# Shaping a nanobody against NADPH-dependent 7-cyano-7-deazaguanine reductase

The surface this nanobody covers on bacterial NADPH-dependent 7-cyano-7-deazaguanine reductase has two parts. One is a proline-leucine-threonine loop between two strands. The other is a neighboring stretch that runs through a short strand into a helix.

Target sequence: MAALTPSKTIESFPNPHPDNTYTIQFSTQEFTTLCPLTGQPDFASIHVEYCPGEKCLESKSIKQFLWSFRDEGNFHEDVTNLILNEMVRACQPKWMVVTGHFNARGGIDFIIKARHDAK

Starting nanobody: QVQLVESGGGLVQPGGRLRLSCAASGFTSRILGMQWYRQSPGTERELVAAILISSGITDYGDSVKGRFTISRDNAKTTVYLEMNSLKPEDTATYYCSALLRYRRYWGRGTQVTVSS

The predicted pose of the binder on its target:
Amino acid sequence: MAALTPSKTIESFPNPHPDNTYTIQFSTQEFTTLCPLTGQPDFASIHVEYCPGEKCLESKSIKQFLWSFRDEGNFHEDVTNLILNEMVRACQPKWMVVTGHFNARGGIDFIIKARHDAK
Amino acid sequence: QVQLVESGGGLVQPGGRLRLSCAASGFTSRILGMQWYRQSPGTERELVAAILISSGITDYGDSVKGRFTISRDNAKTTVYLEMNSLKPEDTATYYCSALLRYRRYWGRGTQVTVSS
């Protein structure tokens, strides 16, 4: 597998149809971060759905951004909201939902949904 | 300088006990969790014990549960591993780890040898 260059910088590009109302969804099954307690990898699916305003998120930078958490300690609730906040900062969407589905610890799956609506 | 310094390792007979210490110094950002890992030659490091610094919540590897106890001092700068009922299979280099939001640090390790 080719190595990714992690980056906290998320790129965006001009929305080609800013007058239309449409949604964009993307997901990964490959998200990982470190458990703050044990330091072992937590694995998650991250799903993002948003309605773009003036800008759309650039897909290669999304991948690099999500990979940037793999060596960092994060609570599930924190990292899900942090992903939302950074993507919102990058593209200023009309709305966005980020869902993190974290694999079981002790038989409990955690699903964290975080939502932003433009004011 | 950020440092994690392990101490307390040594040679002990089966059924014996040891207490390991890991002193953390030079950290300017909040430590989320501290852990003890161990490694025998030809194996990968395995989790032994973990503690979340803010709350004191702990977790243990299955092979040591009930025999080992992790704890921290009141200043939260040192963590300990009390090892009881030691077995030959506990022989390993024991490493302290500190996990921050943005980085993980490892100590140099201390050797524990359980031998009759």
């Amino acid at each position: 597998m080719a190595a990714l260059t992690p980056s906290k910088t998320i790129e965006s590009f001009p929305n080609p149809h800013p007058d239309n109302t449409y949604t964009i969804q993307f997901s990964t099954q490959e998200f990982t971060t470190l458990c703050p307690l044990t330091g072992q990898p937590d694995f998650a699916s991250i799903h993002v759905e948003y309605c773009p305003g003036e800008k759309c998120l650039e897909s290669k930078s999304i991948k690099q951004f999500l990979w940037s958490f793999r060596d960092e300690g994060n609570f599930h609730e924190d990292v899900t909201n942090l992903i939302l906040n950074e993507m919102v900062r990058a593209c200023q969407p009309k709305w966005m939902v980020v869902t993190g589905h974290f694999n079981a610890r002790g038989g409990i799956d955690f699903i964290i949904k975080a939502r932003h609506d433009a004011k | 300088q950020v440092q994690l310094v392990e101490s307390g390792g040594g040679l002990v007979q089966p059924g014996g006990r040891l207490r390991l210490s890991c002193a953390a110094s030079g950290f300017t950002s909040r430590i989320l969790g501290m852990q003890w890992y161990r490694q025998s030659p030809g194996t990968e490091r395995e989790l032994v014990a973990a503690i979340l610094i803010s709350s004191g919540i702990t977790d243990y590897g299955d092979s040591v549960k009930g025999r080992f106890t992790i704890s921290r001092d009141n200043a939260k700068t040192t963590v300990y591993l009390e090892m009881n009922s030691l077995k030959p299979e506990d022989t390993a280099t024991y490493y302290c780890s500190a996990l921050l939001r943005y980085r993980r640090y490892w100590g140099r390790g201390t050797q524990v040898t359980v031998s009759s």

All structures here are computer models, and all binding outcomes are predicted from them rather than measured. Residues are numbered sequentially along each chain, without an antibody numbering scheme, and belong to the nanobody unless marked as the target's.

At the start, G33, Q35 and Y37 hydrogen-bond to the backbone of target P36, L37 and T38, respectively, while L47, A50, L52 and D59 pack around that loop. L32 and L99 each span target P36 and G73. R101 forms a salt bridge with target D78, and R104 bonds to the backbone of target G39. Each mutant is made from and compared with the best design so far, called the reference.

## 1. R30S+R101K

What happens when two arginines become serine and lysine? The mutant outperforms the start in silico and becomes the reference. In CDR3, K101 keeps the backbone hydrogen bond to target G73 and the salt bridge to target D78, and adds a hydrogen bond to target N74. Y102 also settles against target E72. Position 30 in CDR1 makes no lasting contact either way, so the lysine is the likelier cause, though it is not tested alone.

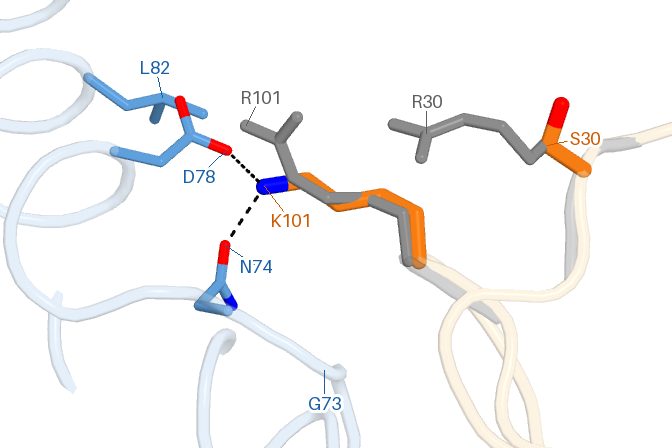
R30S+R101K is shown with target G73, N74, D78 and L82, with old side chains gray, new ones orange and target residues blue. In every panel, a dashed line is a polar contact in that particular model; the discussion ignores those that don't recur across predictions.

## 2. L32V+G33S

How does CDR1 respond if one residue shrinks and its neighbor grows? The pair is computed to be unfavorable. S33 bonds to the backbone of target P36 and L37, but V32 only grazes target P36, where leucine packed against both it and target G73. The serine's bonds may not repay the lost packing.

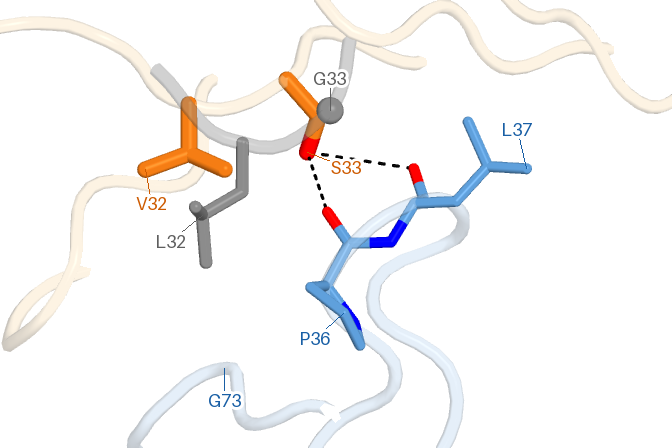
L32V+G33S is shown with target P36, L37 and G73.

## 3. L32I+G33N

What about isoleucine and asparagine at the same positions? This mutant is a far poorer predicted binder, with no reliable placement on the target. G33 lies close enough to bond backbone to backbone with target P36, so asparagine may lack room.

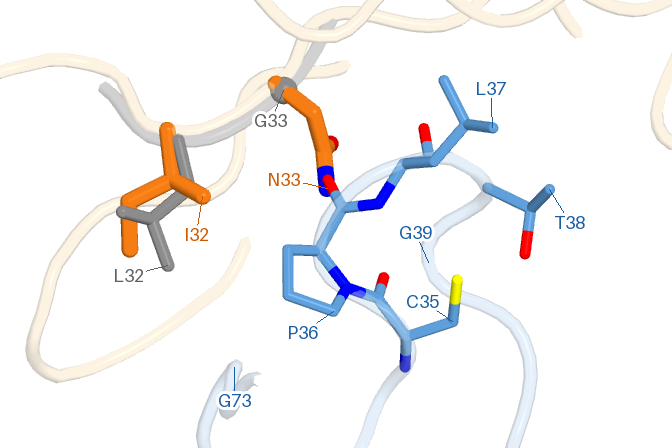
L32I+G33N is overlaid on the reference pose beside target C35 through G39 and G73.

## 4. L32G+R104G

What does placing a glycine in both CDR1 and CDR3 do? It is predicted to be very harmful, and no dependable complex emerges. Leucine's packing on target P36 and G73 is removed along with the arginine side chain at target G39. Both loops may also become more flexible.

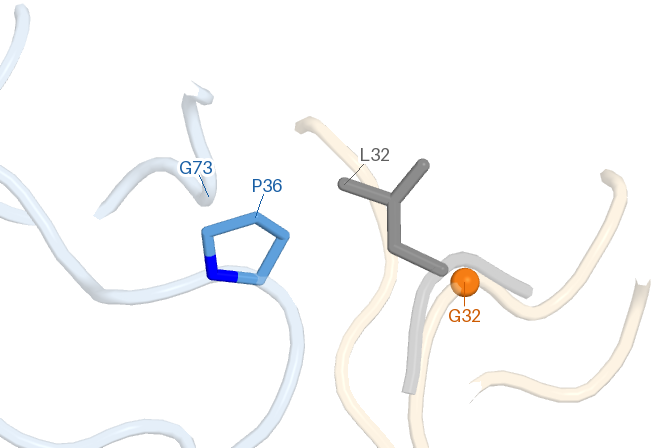
L32G is shown with target P36 and G73.

## 5. M34P+L52Y

How do a proline in CDR1 and a tyrosine in CDR2 fare? The mutant scores far below the reference, and its pose is uncertain. M34 only brushed target L37, but proline could distort the backbone between G33 and Q35. Tyrosine might also fit poorly where L52 met target P36, L37 and F75.

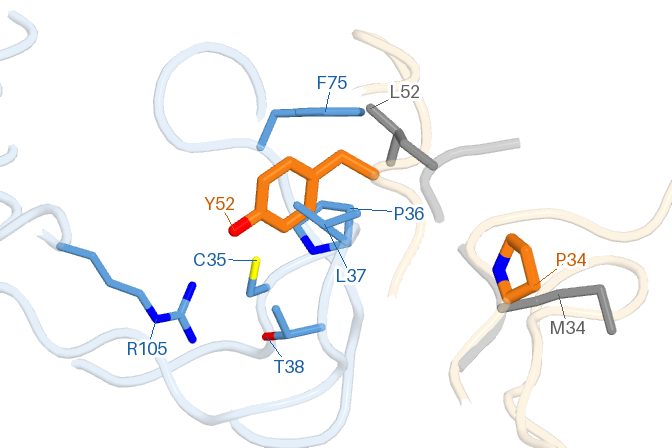
M34P+L52Y is overlaid on the reference pose near target P36, L37 and F75.

## 6. L52A+T58A

What if two CDR2 residues are trimmed to alanine? The mutant underperforms badly in silico and finds no convincing pose. T58 had little contact with target L37, so losing L52's hydrophobic packing is the more plausible cause.

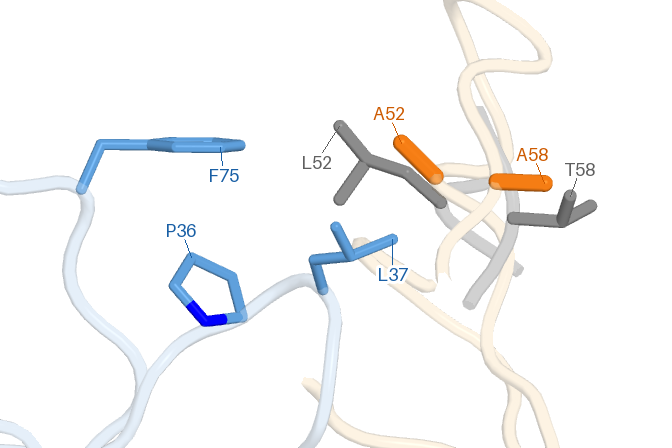
L52A+T58A is shown with target P36, L37 and F75.

## 7. L99P+R104K

How does CDR3 take a proline and a lysine? The pair is computed to be strongly unfavorable, leaving the binding geometry unresolved. Proline restricts the backbone and probably cannot cover target L34, P36 and G73 as leucine did. Lysine keeps the charge but may miss arginine's bond to target G39.

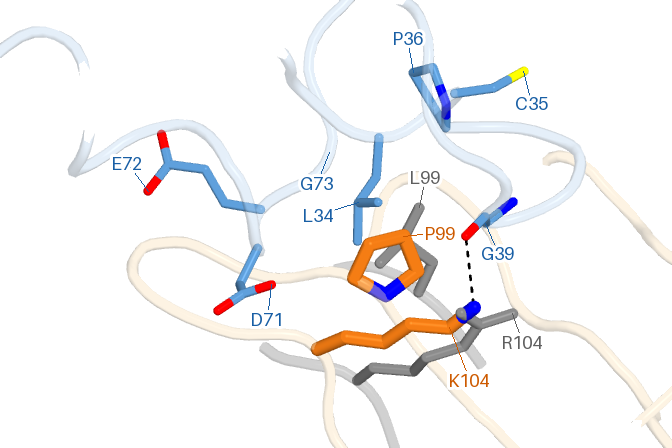
L99P+R104K is shown with target residues including L34, P36, G39 and G73.

## 8. L32V+L99F

What if one leucine gets smaller and the other becomes aromatic? The mutant is a far better predicted binder, and both mutations are carried into the new reference. F99 keeps leucine's contacts with target L34, P36 and G73 and also reaches target G39, while V32 now rests on target F75. A flat ring plausibly suits a surface where glycines leave the backbone exposed.

Q35 adds a bond to the backbone of target P36, and D59 gains packing on target T38. Y102 takes over the backbone bond to target G73 from K101, which also releases target N74 and D78.

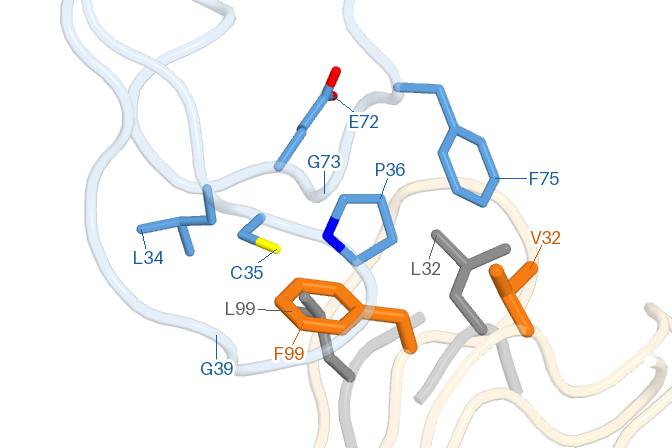
L32V+L99F is shown with target residues including L34, P36, G39, G73 and F75.

## 9. I51V+F99L

What follows if leucine returns to 99 alongside a valine in CDR2? The model scores far below the reference. Position 51 only skims target L37 in either form, whereas L99 loses target G39. The new contacts of Q35, D59 and Y102 vanish, and K101's restored salt bridge does not compensate. With V32 still present, this points to phenylalanine as the main source of the previous gain, although I51V could contribute to the drop.

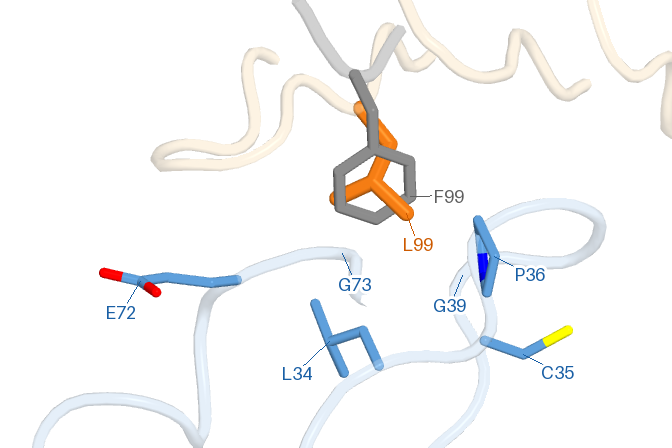
F99L is shown with target residues including L34, P36, G39 and G73.

## 10. D59F+Y102I

How does adding a ring in CDR2 and removing one in CDR3 play out? The exchange is predicted to be very harmful. F59 covers target L37 and T38 as aspartate did. I102 keeps the contacts with target E72 and G73, but loses tyrosine's packing on target N74, D78 and L82 and its hydrogen bond to target D78. That loss probably outweighs a new bond from Y37 to target Q40.

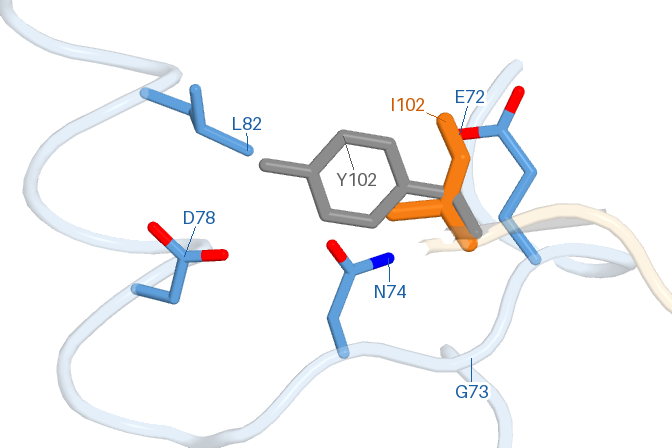
Y102I is shown with target E72, G73, N74, D78 and L82.

## 11. I51T+L52Y

What do two hydroxyl-bearing residues do in CDR2? The mutant greatly underperforms in silico and cannot be placed with confidence. I51 had only slight contact, while L52 packed on target L37 and F75. Both mutants containing Y52 now fare similarly, which casts suspicion on it without isolating it.

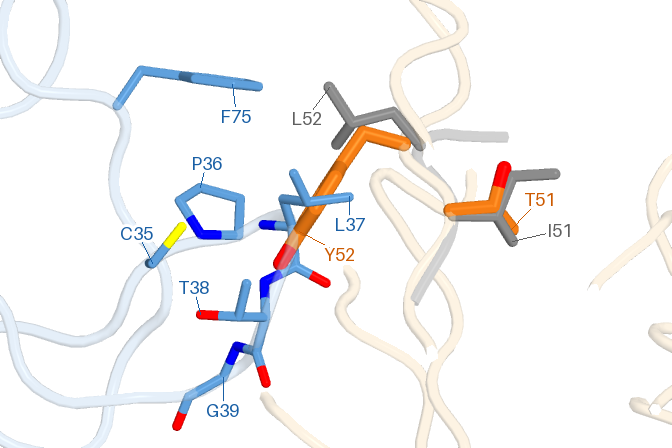
I51T+L52Y is overlaid on the reference pose beside target C35 through G39 and F75.

## 12. A50G+Y102G

What if a small and a large side chain are both removed? The result is a poorer predicted binder. In CDR2, G50 gives up alanine's packing on target L37 and T38. G102 retains only the backbone bond to target G73, so either loss could matter.

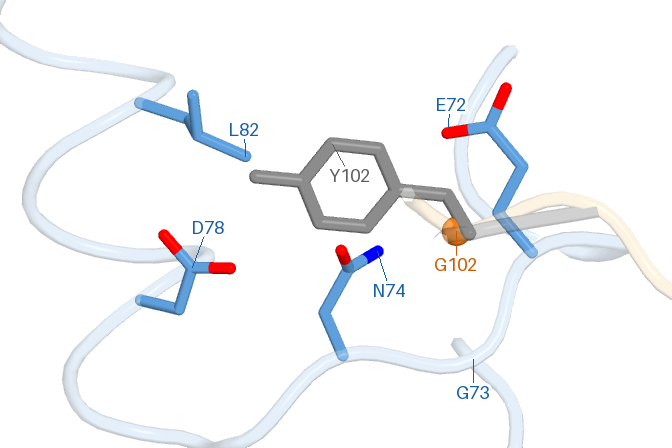
Y102G is shown with target E72, G73, N74, D78 and L82.

## 13. L52F+Y102N

How do phenylalanine at 52 and asparagine at 102 compare? Together they are computed to be unfavorable. F52 adds contact with target P36, so a ring can fit here. N102 hydrogen-bonds to target E72 but no longer reaches the helix, a likely cost. Q35 also loses its bond to target P36, and D59 its packing on target L37.

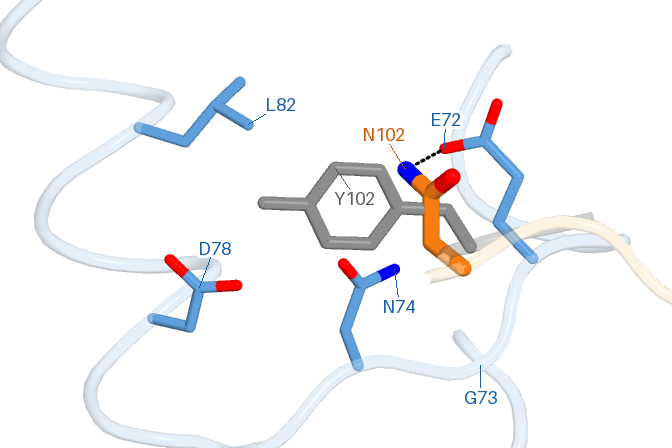
Y102N is shown with target E72, G73, N74, D78 and L82.

## 14. V32I+L52A

What happens when 32 grows and 52 shrinks? The mutant scores far below the reference, without a trustworthy pose. Both original residues touched target F75, and an extra carbon at 32 seems unable to replace leucine's packing there and on target L37.

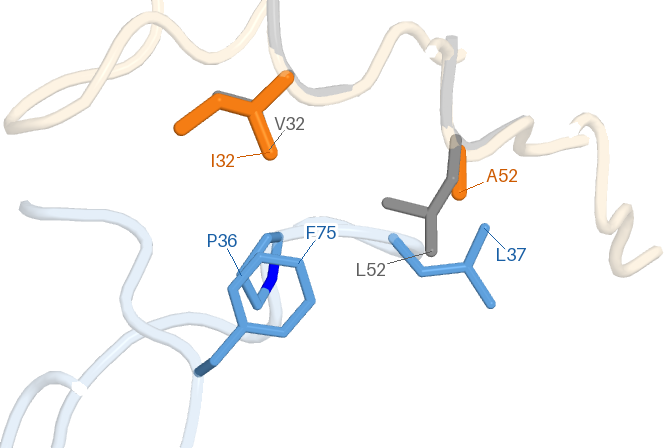
V32I+L52A is overlaid on the reference pose near target P36, L37 and F75.

## 15. G33L+K101Y

What does placing leucine and tyrosine at two lightly contacting positions do? It is predicted to be severely harmful, and the complex is poorly defined. G33 sits beside target P36 and K101 beside target G73. As with asparagine earlier, crowding at 33 is a reasonable guess.

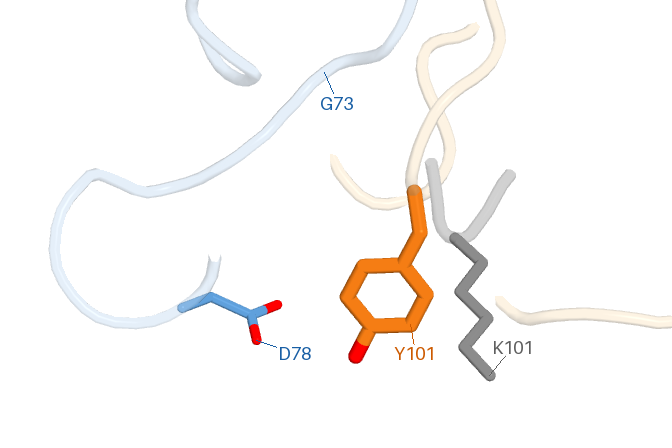
K101Y is overlaid on the reference pose with target G73 and D78.

## 16. I57L+R104Q

How does an isomer swap in CDR2 combine with removing a CDR3 charge? The mutant underperforms in silico. Position 57 stays marginal, but the shorter Q104 loses arginine's hydrogen bond and packing at target G39, which may explain the decline. D59 also slips off target L37, while Y37 gains a bond to target Q40.

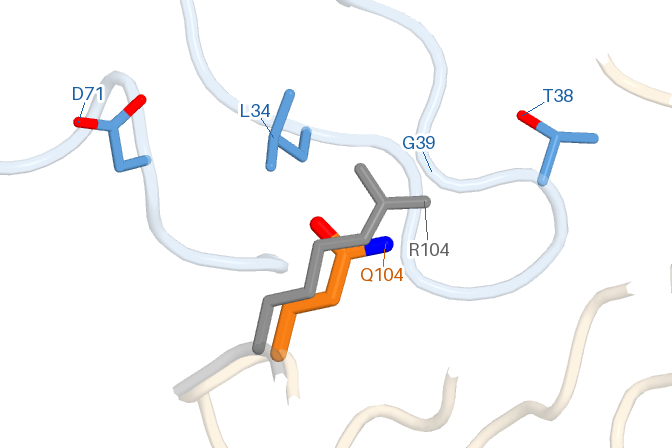
R104Q is shown with target L34, T38, G39 and D71.

## 17. D59T+K101Y

What if tyrosine at 101 is paired with threonine at 59? This is a poorer predicted binder. T59 keeps contact with target L37 but loses target T38, and Y101 hardly meets target G73, like the lysine before it. The pose survives with Y101, suggesting that G33L drove the larger drop in mutant 15.

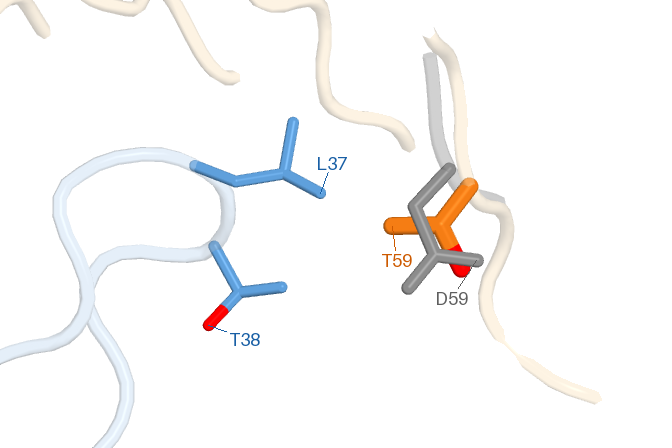
D59T is shown with target L37 and T38.

## What the predictions favor

The best design is mutant 8, which carries R30S+L32V+L99F+R101K and far outperforms the start in silico, with a confidently modelled interface.

Final sequence: QVQLVESGGGLVQPGGRLRLSCAASGFTSSIVGMQWYRQSPGTERELVAAILISSGITDYGDSVKGRFTISRDNAKTTVYLEMNSLKPEDTATYYCSAFLKYRRYWGRGTQVTVSS

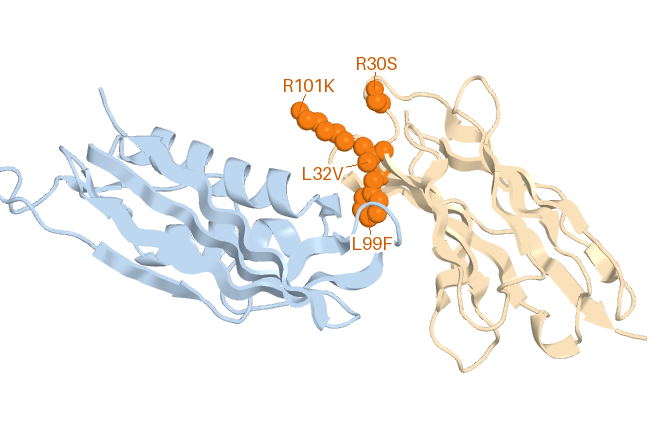
The whole final complex is shown with the target pale blue, the nanobody pale orange and the side chains that differ from the start as orange spheres.

The predictions favor two aromatic residues in CDR3: phenylalanine at 99 across target L34, P36, G39 and G73, and tyrosine at 102 reaching target D78 and L82 in the helix. A salt bridge from 101 appears dispensable.

Around the target's loop, the favored design packs with A50, L52 and D59, with V32 joining L52 on target F75. Q35, Y37 and the long R104 supply hydrogen bonds to the target's backbone, and L47 covers target T38 and Q40, although positions 35, 37 and 47 are never varied.

Because the mutations come in pairs, single-residue preferences remain inferences. With that caution, the models favor keeping glycine at 33 and avoiding alanine or tyrosine at 52, proline at 34 or 99, and smaller side chains at 99, 102 or 104.